Designing a minibinder against threonine dehydratase

The target is threonine dehydratase from Bacillaceae.

Target sequence: MEYSLYKKDGKFPCDVTVDYENMVFTVRDSDTTGEVFNSASEVAEWIKQHWSVDQFQQPDDYYDLMKHLESSLQEEIKYE

Starting binder: SRERELEEAIERAKEILKKYLDDLSEKDKKIAIKILNDPKILERVVRIVVERFGAREFEEEPTIVVLYLIALYRRLYQ

Every structure and every effect on binding described here comes from computation, not from measurement.

1. What does the binder substitution Y68V do? Prediction: the modelled interface deteriorates sharply. Y68, on helix 5, lies against target T17, D19, N22 and V24 and hydrogen-bonds to D19 and N22. With valine, the binder cannot be placed reliably, probably because this side chain lacks both the reach and the hydroxyl. The starting design remains the incumbent, the best so far, which each round builds on and only an improvement replaces.

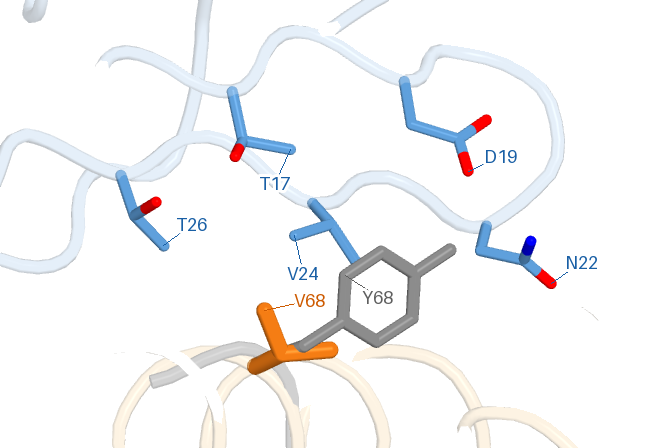
Y68V near target T17, D19, N22 and V24, with the old side chain gray, the new one orange and target residues blue. Only one of the repeated predictions is pictured each time, with dashes for its possible hydrogen bonds; the discussion ignores those that don't recur across predictions.

2. What about R74K, further along helix 5? Prediction: the modelled interface is essentially unchanged, so R74 stays. Arginine rests against target V36 and hydrogen-bonds to its backbone. Lysine keeps the packing and the positive charge without that bond, which suggests the bond contributes little.

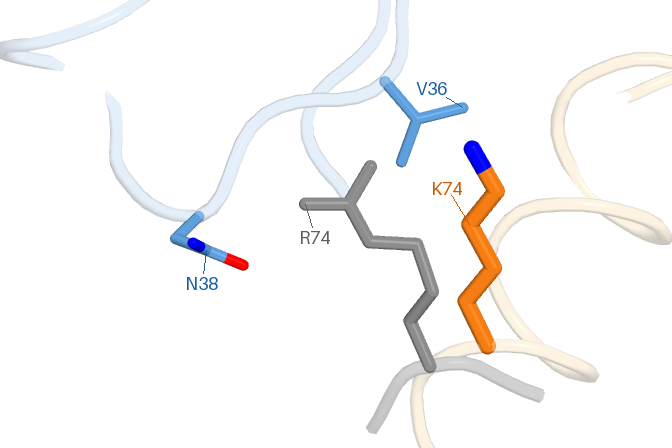
R74K beside target V36 and N38.

3. How does D28L, on helix 2, fare? Prediction: the modelled interface improves, and L28 joins the incumbent. Aspartate only grazes target V36, whereas leucine settles against it. A nonpolar side chain is presumably a better neighbor for valine than a carboxylate, which prefers water.

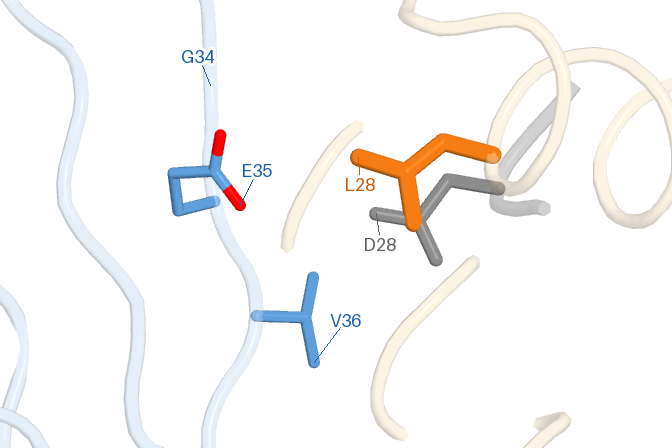
D28L with target G34, E35 and V36.

4. What follows from A71F, on helix 5? Prediction: a severe deterioration of the modelled interface, so A71 is kept. Its methyl group sits against target V24 and V36, and the variant has no dependable binding arrangement. Although phenylalanine is also nonpolar, there is probably no room for its ring.

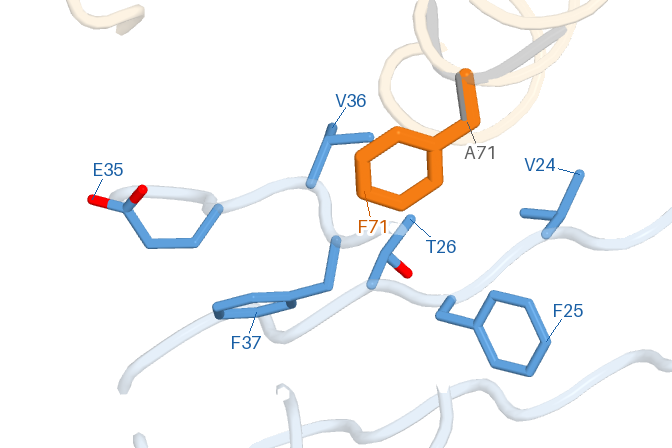
A71F overlaid on the earlier design's pose, near target V24, T26 and V36.

5. Where does Y68F lead? Prediction: the modelled interface deteriorates greatly, and Y68 stays. The ring still covers target T17, D19 and V24, but the hydrogen bonds to D19 and N22 disappear, while contacts elsewhere are both gained and lost. Since only a hydroxyl is removed, that group appears to matter in its own right.

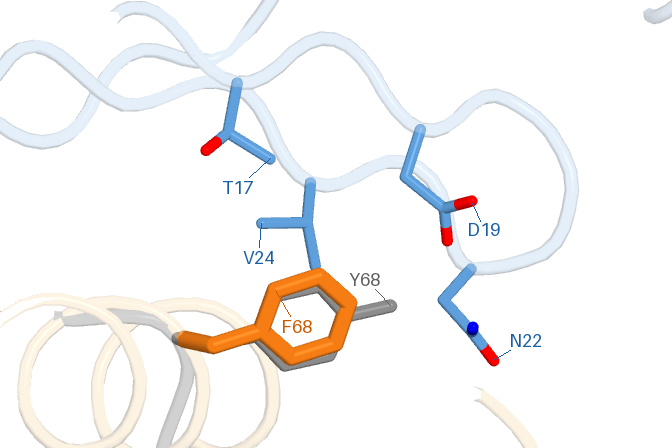
Y68F among target T17, D19, N22 and V24.

6. What happens with T63K, on helix 5? Prediction: the modelled interface deteriorates steeply, leaving T63 in place. Threonine touches and hydrogen-bonds to target R28, while the lysine variant yields no trustworthy complex. A long, positive side chain beside arginine may bring both crowding and repulsion.

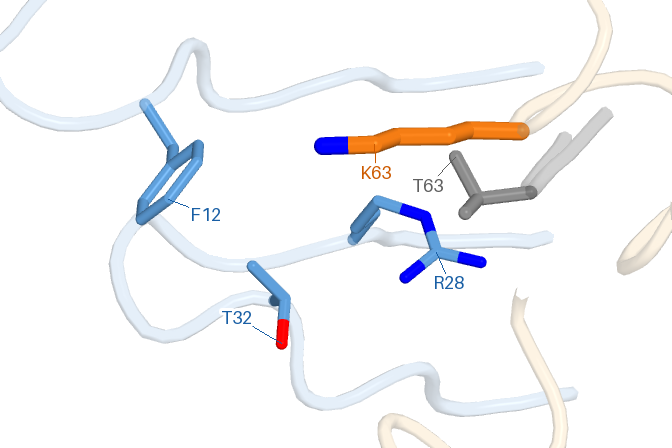
T63K near target F12, R28 and T32.

7. What does the pair D23N+I64L do? Prediction: the modelled interface improves, and both substitutions carry forward. On helix 1, D23 scarcely reaches target T32 and T33, but N23 hydrogen-bonds to T32. On helix 5, L64 keeps isoleucine's contact with target D15 and adds R28, against which binder T63 stops packing. Binder E61 also gains a salt bridge to target R28, and binder R74 a hydrogen bond to target N38. Neither substitution can be credited alone.

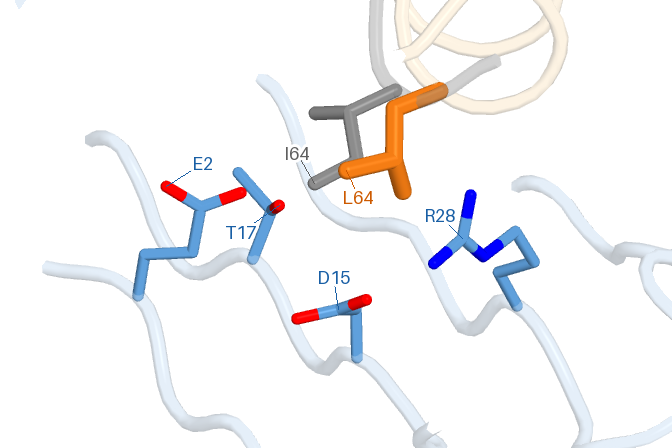
I64L with target E2, D15, T17 and R28.

8. And I48F, on helix 3? Prediction: the modelled interface deteriorates badly, so the incumbent keeps I48. Isoleucine just brushes target N22. Phenylalanine presses against it, but binder L72 loses its own contact with that residue. The ring may be displacing a more useful neighbor.

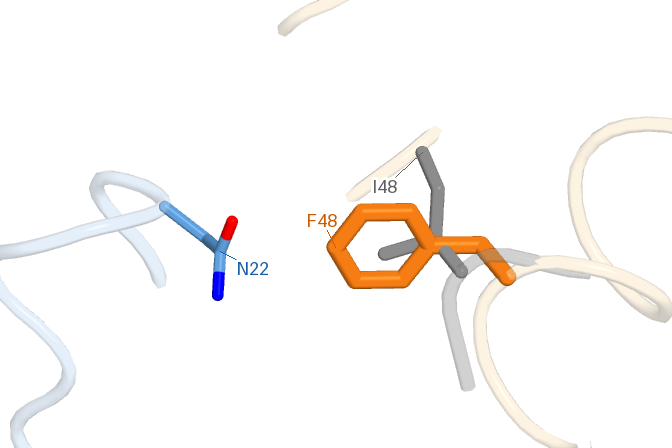
I48F next to target N22.

9. How does helix 5 respond to T63E+L67Q? Prediction: there is a large deterioration in the modelled interface, and neither is kept. T63 hydrogen-bonds to target R28 and touches T32, while binder L67 lies across target T26, R28 and G34. The variant finds no reliable placement. Glutamate might seem suited to arginine, but its effect cannot be separated from the likely cost of making position 67 polar.

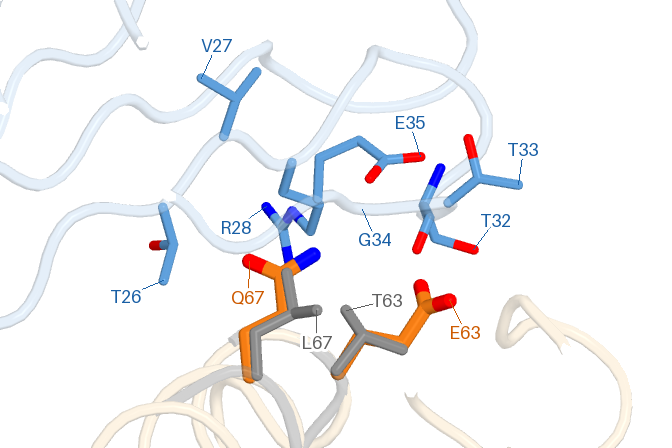
T63E+L67Q overlaid on the earlier design's pose, near target T26, R28, T32 and G34.

10. What comes of E61K+L64T? Prediction: the modelled interface holds about level, and the incumbent stands. E61, in a binder loop, pairs with target R28 but sits near the like-charged D15. Lysine forms a salt bridge with target E2 instead. At binder position 64, threonine trades packing against target D15 and R28 for a hydrogen bond to D15. The gains and losses may cancel.

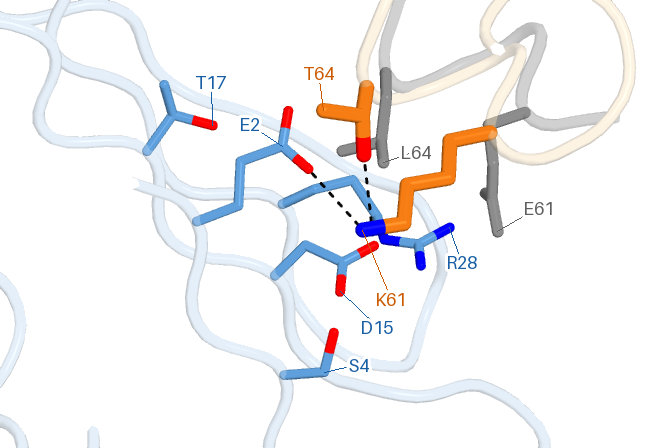
E61K+L64T with target E2, D15 and R28.

11. What does L64Y do at that same helix position? Prediction: the modelled interface deteriorates drastically, so L64 remains. Leucine fits against target D15 and R28, but with tyrosine the docking becomes uncertain. Isoleucine, leucine and threonine have all been accommodated here, so the ring's bulk is the likely problem.

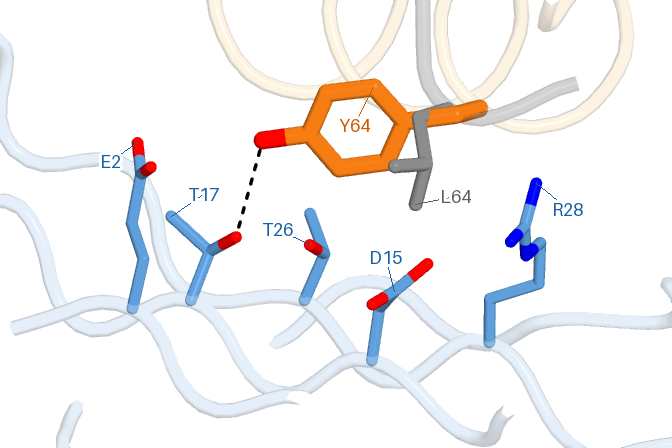
L64Y among target D15, T17, T26 and R28.

12. How does I48V turn out? Prediction: no appreciable change in the modelled interface, and I48 is retained. Valine, like isoleucine, only skims target N22. Together with round 8, this suggests a marginal position that tolerates trimming better than added bulk.

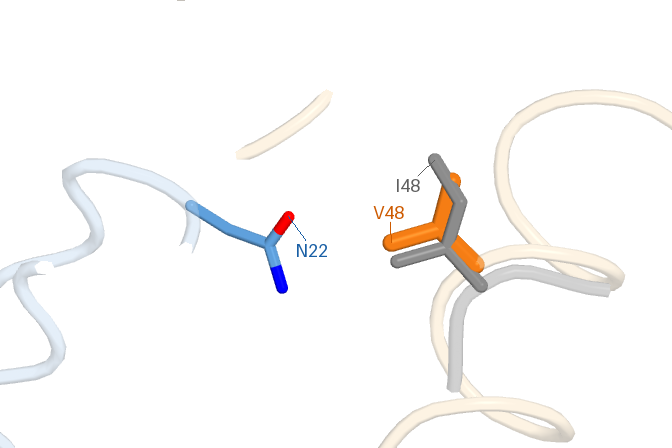
I48V next to target N22.

13. What is the effect of N23Y+T63N? Prediction: the modelled interface deteriorates heavily, and both are dropped. In the incumbent, N23 hydrogen-bonds to target T32, and T63 to target R28. The variant gives no credible complex. Disturbing these bonds is a plausible cause, though either substitution could be responsible.

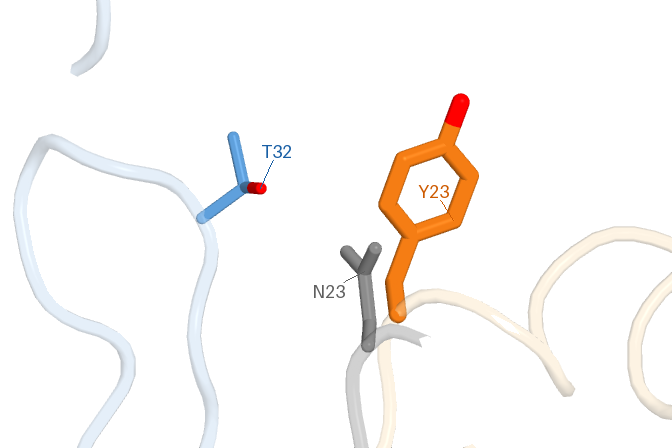
N23Y beside target T32.

14. What about L72I, on helix 5? Prediction: the modelled interface improves, making this the new incumbent. Both isomers contact target N22 and V24, so the local contacts do not explain the gain. Elsewhere, binder R52 gains packing against target D19 and N22, and binder F53 against target T17. Binder E61 is no longer close to target D15, and binder Y68 now hydrogen-bonds to target T17 in place of D19 and N22. The different branching may let the binder seat itself better.

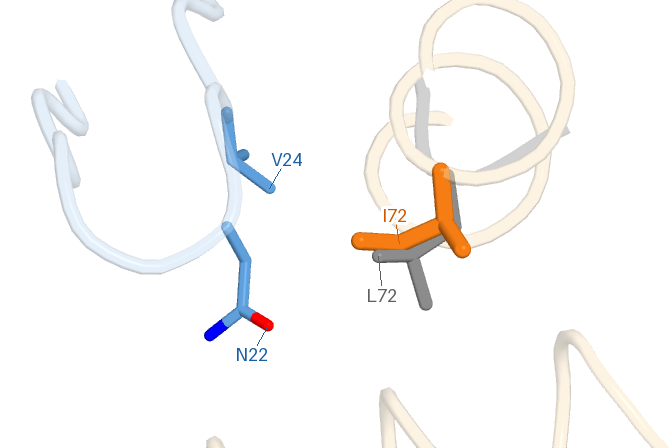
L72I with target N22 and V24.

15. Where does T63H+I72N take the design? Prediction: the modelled interface deteriorates severely, and the incumbent is unchanged. Binder T63 bonds to target R28, and binder I72 rests on target N22 and V24. With both replaced, no convincing arrangement emerges. Histidine's bulk, asparagine's polarity or both could be to blame.

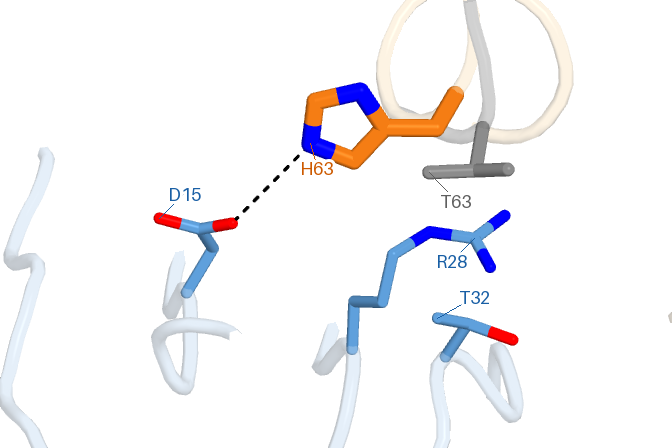
T63H near target D15, R28 and T32.

16. What does I72A do? Prediction: the modelled interface deteriorates, so I72 stays. Isoleucine reaches target N22 and V24, whereas alanine makes no lasting contact. Binder R75 also loses touch with target N22, although binder L28 picks up target E35. Position 72 seems to need more nonpolar volume than a methyl group offers.

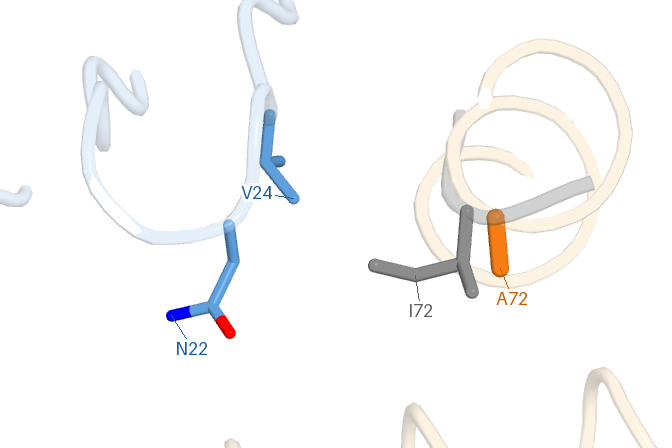
I72A with target N22 and V24.

17. How does R75K, late in helix 5, fare? Prediction: the modelled interface stays much the same, and R75 is kept. Lysine preserves the packing against target N22 and M23 and adds a hydrogen bond to the backbone of target E21, while binder R52 loses its contact with target N22. Either long, positive side chain appears to serve.

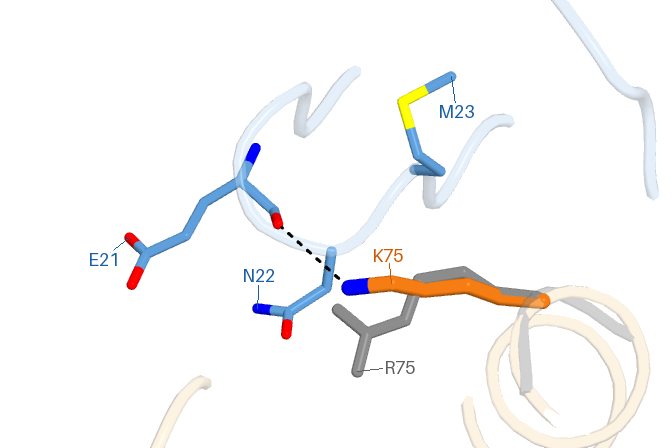
R75K beside target E21, N22 and M23.

18. What results from Y68P? Prediction: a major deterioration of the modelled interface, so Y68 remains. Tyrosine covers target T17 and V24 and hydrogen-bonds to T17, and the proline variant cannot be docked with confidence. Proline offers neither ring nor hydroxyl, and it may also distort helix 5.

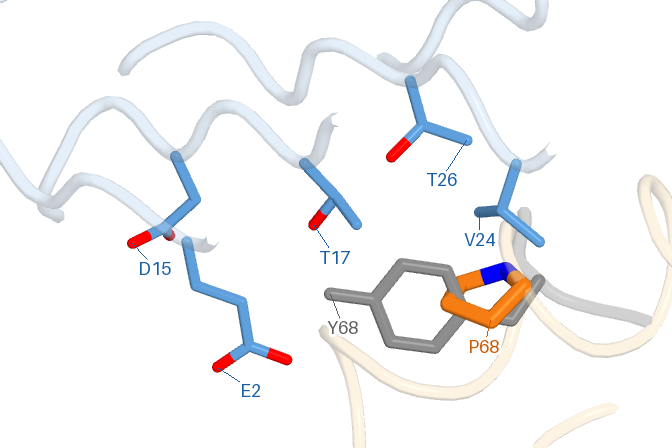
Y68P near target T17, V24 and T26.

19. What happens with I72M+R75E? Prediction: the modelled interface deteriorates sharply, and neither is adopted. M72 hardly meets target N22 and V24, against which isoleucine fits. E75 keeps target M23 but loses N22. Binder R52 stops packing against target D19, though binder Y68 gains target T26. Looser packing and a negative charge near target E21 may both contribute, but this round cannot separate them.

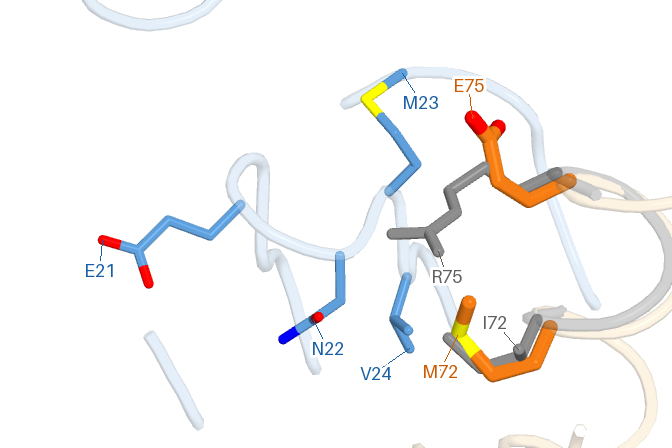
I72M+R75E with target E21, N22, M23 and V24.

The best design overall is the incumbent from round 14, carrying D23N+D28L+I64L+L72I. Its complex is predicted with confidence, and its modelled interface is greatly improved over the start.

Final binder: SRERELEEAIERAKEILKKYLDNLSEKLKKIAIKILNDPKILERVVRIVVERFGAREFEEEPTLVVLYLIAIYRRLYQ

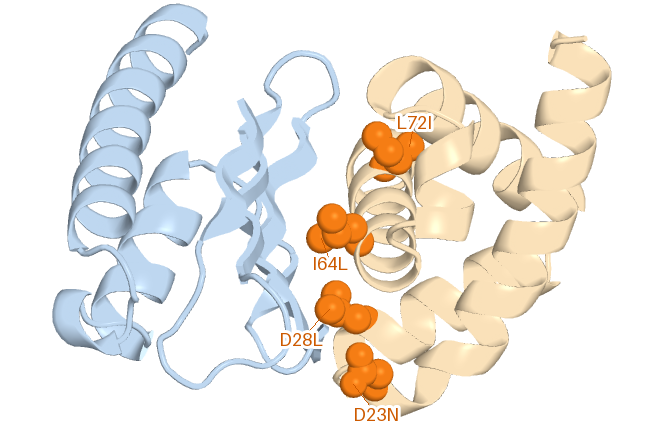
The final complex, with the target pale blue, the binder pale orange and the side chains that differ from the start as orange spheres.

What, then, does this target want from a binder? The predictions favor a helix laid across the target's strands, with binder positions 63, 64, 67, 68, 71 and 72 carrying the interface. Near target R28, they favor a small hydrogen-bonding threonine at 63 and leucines at 64 and 67, although 67 is only tested in a pair. Around target V24, they favor tyrosine at 68, hydroxyl included, a small alanine at 71 and a branched, nonpolar isoleucine at 72.

Beyond this core, the predictions favor leucine at binder position 28, against target V36, and asparagine at 23, by target T32, whose benefit is seen only together with I64L. Binder R52 and E61 supply salt bridges to target D19 and R28, and binder positions 74 and 75 each accept arginine or lysine. The changes to avoid in the binder are aromatic rings at 48, 64 and 71, lysine at 63, loss of tyrosine at 68 and shrinking 72 to alanine. Polar residues at 67 or 72 and a negative charge at 75 are also suspect, though that evidence comes only from paired substitutions.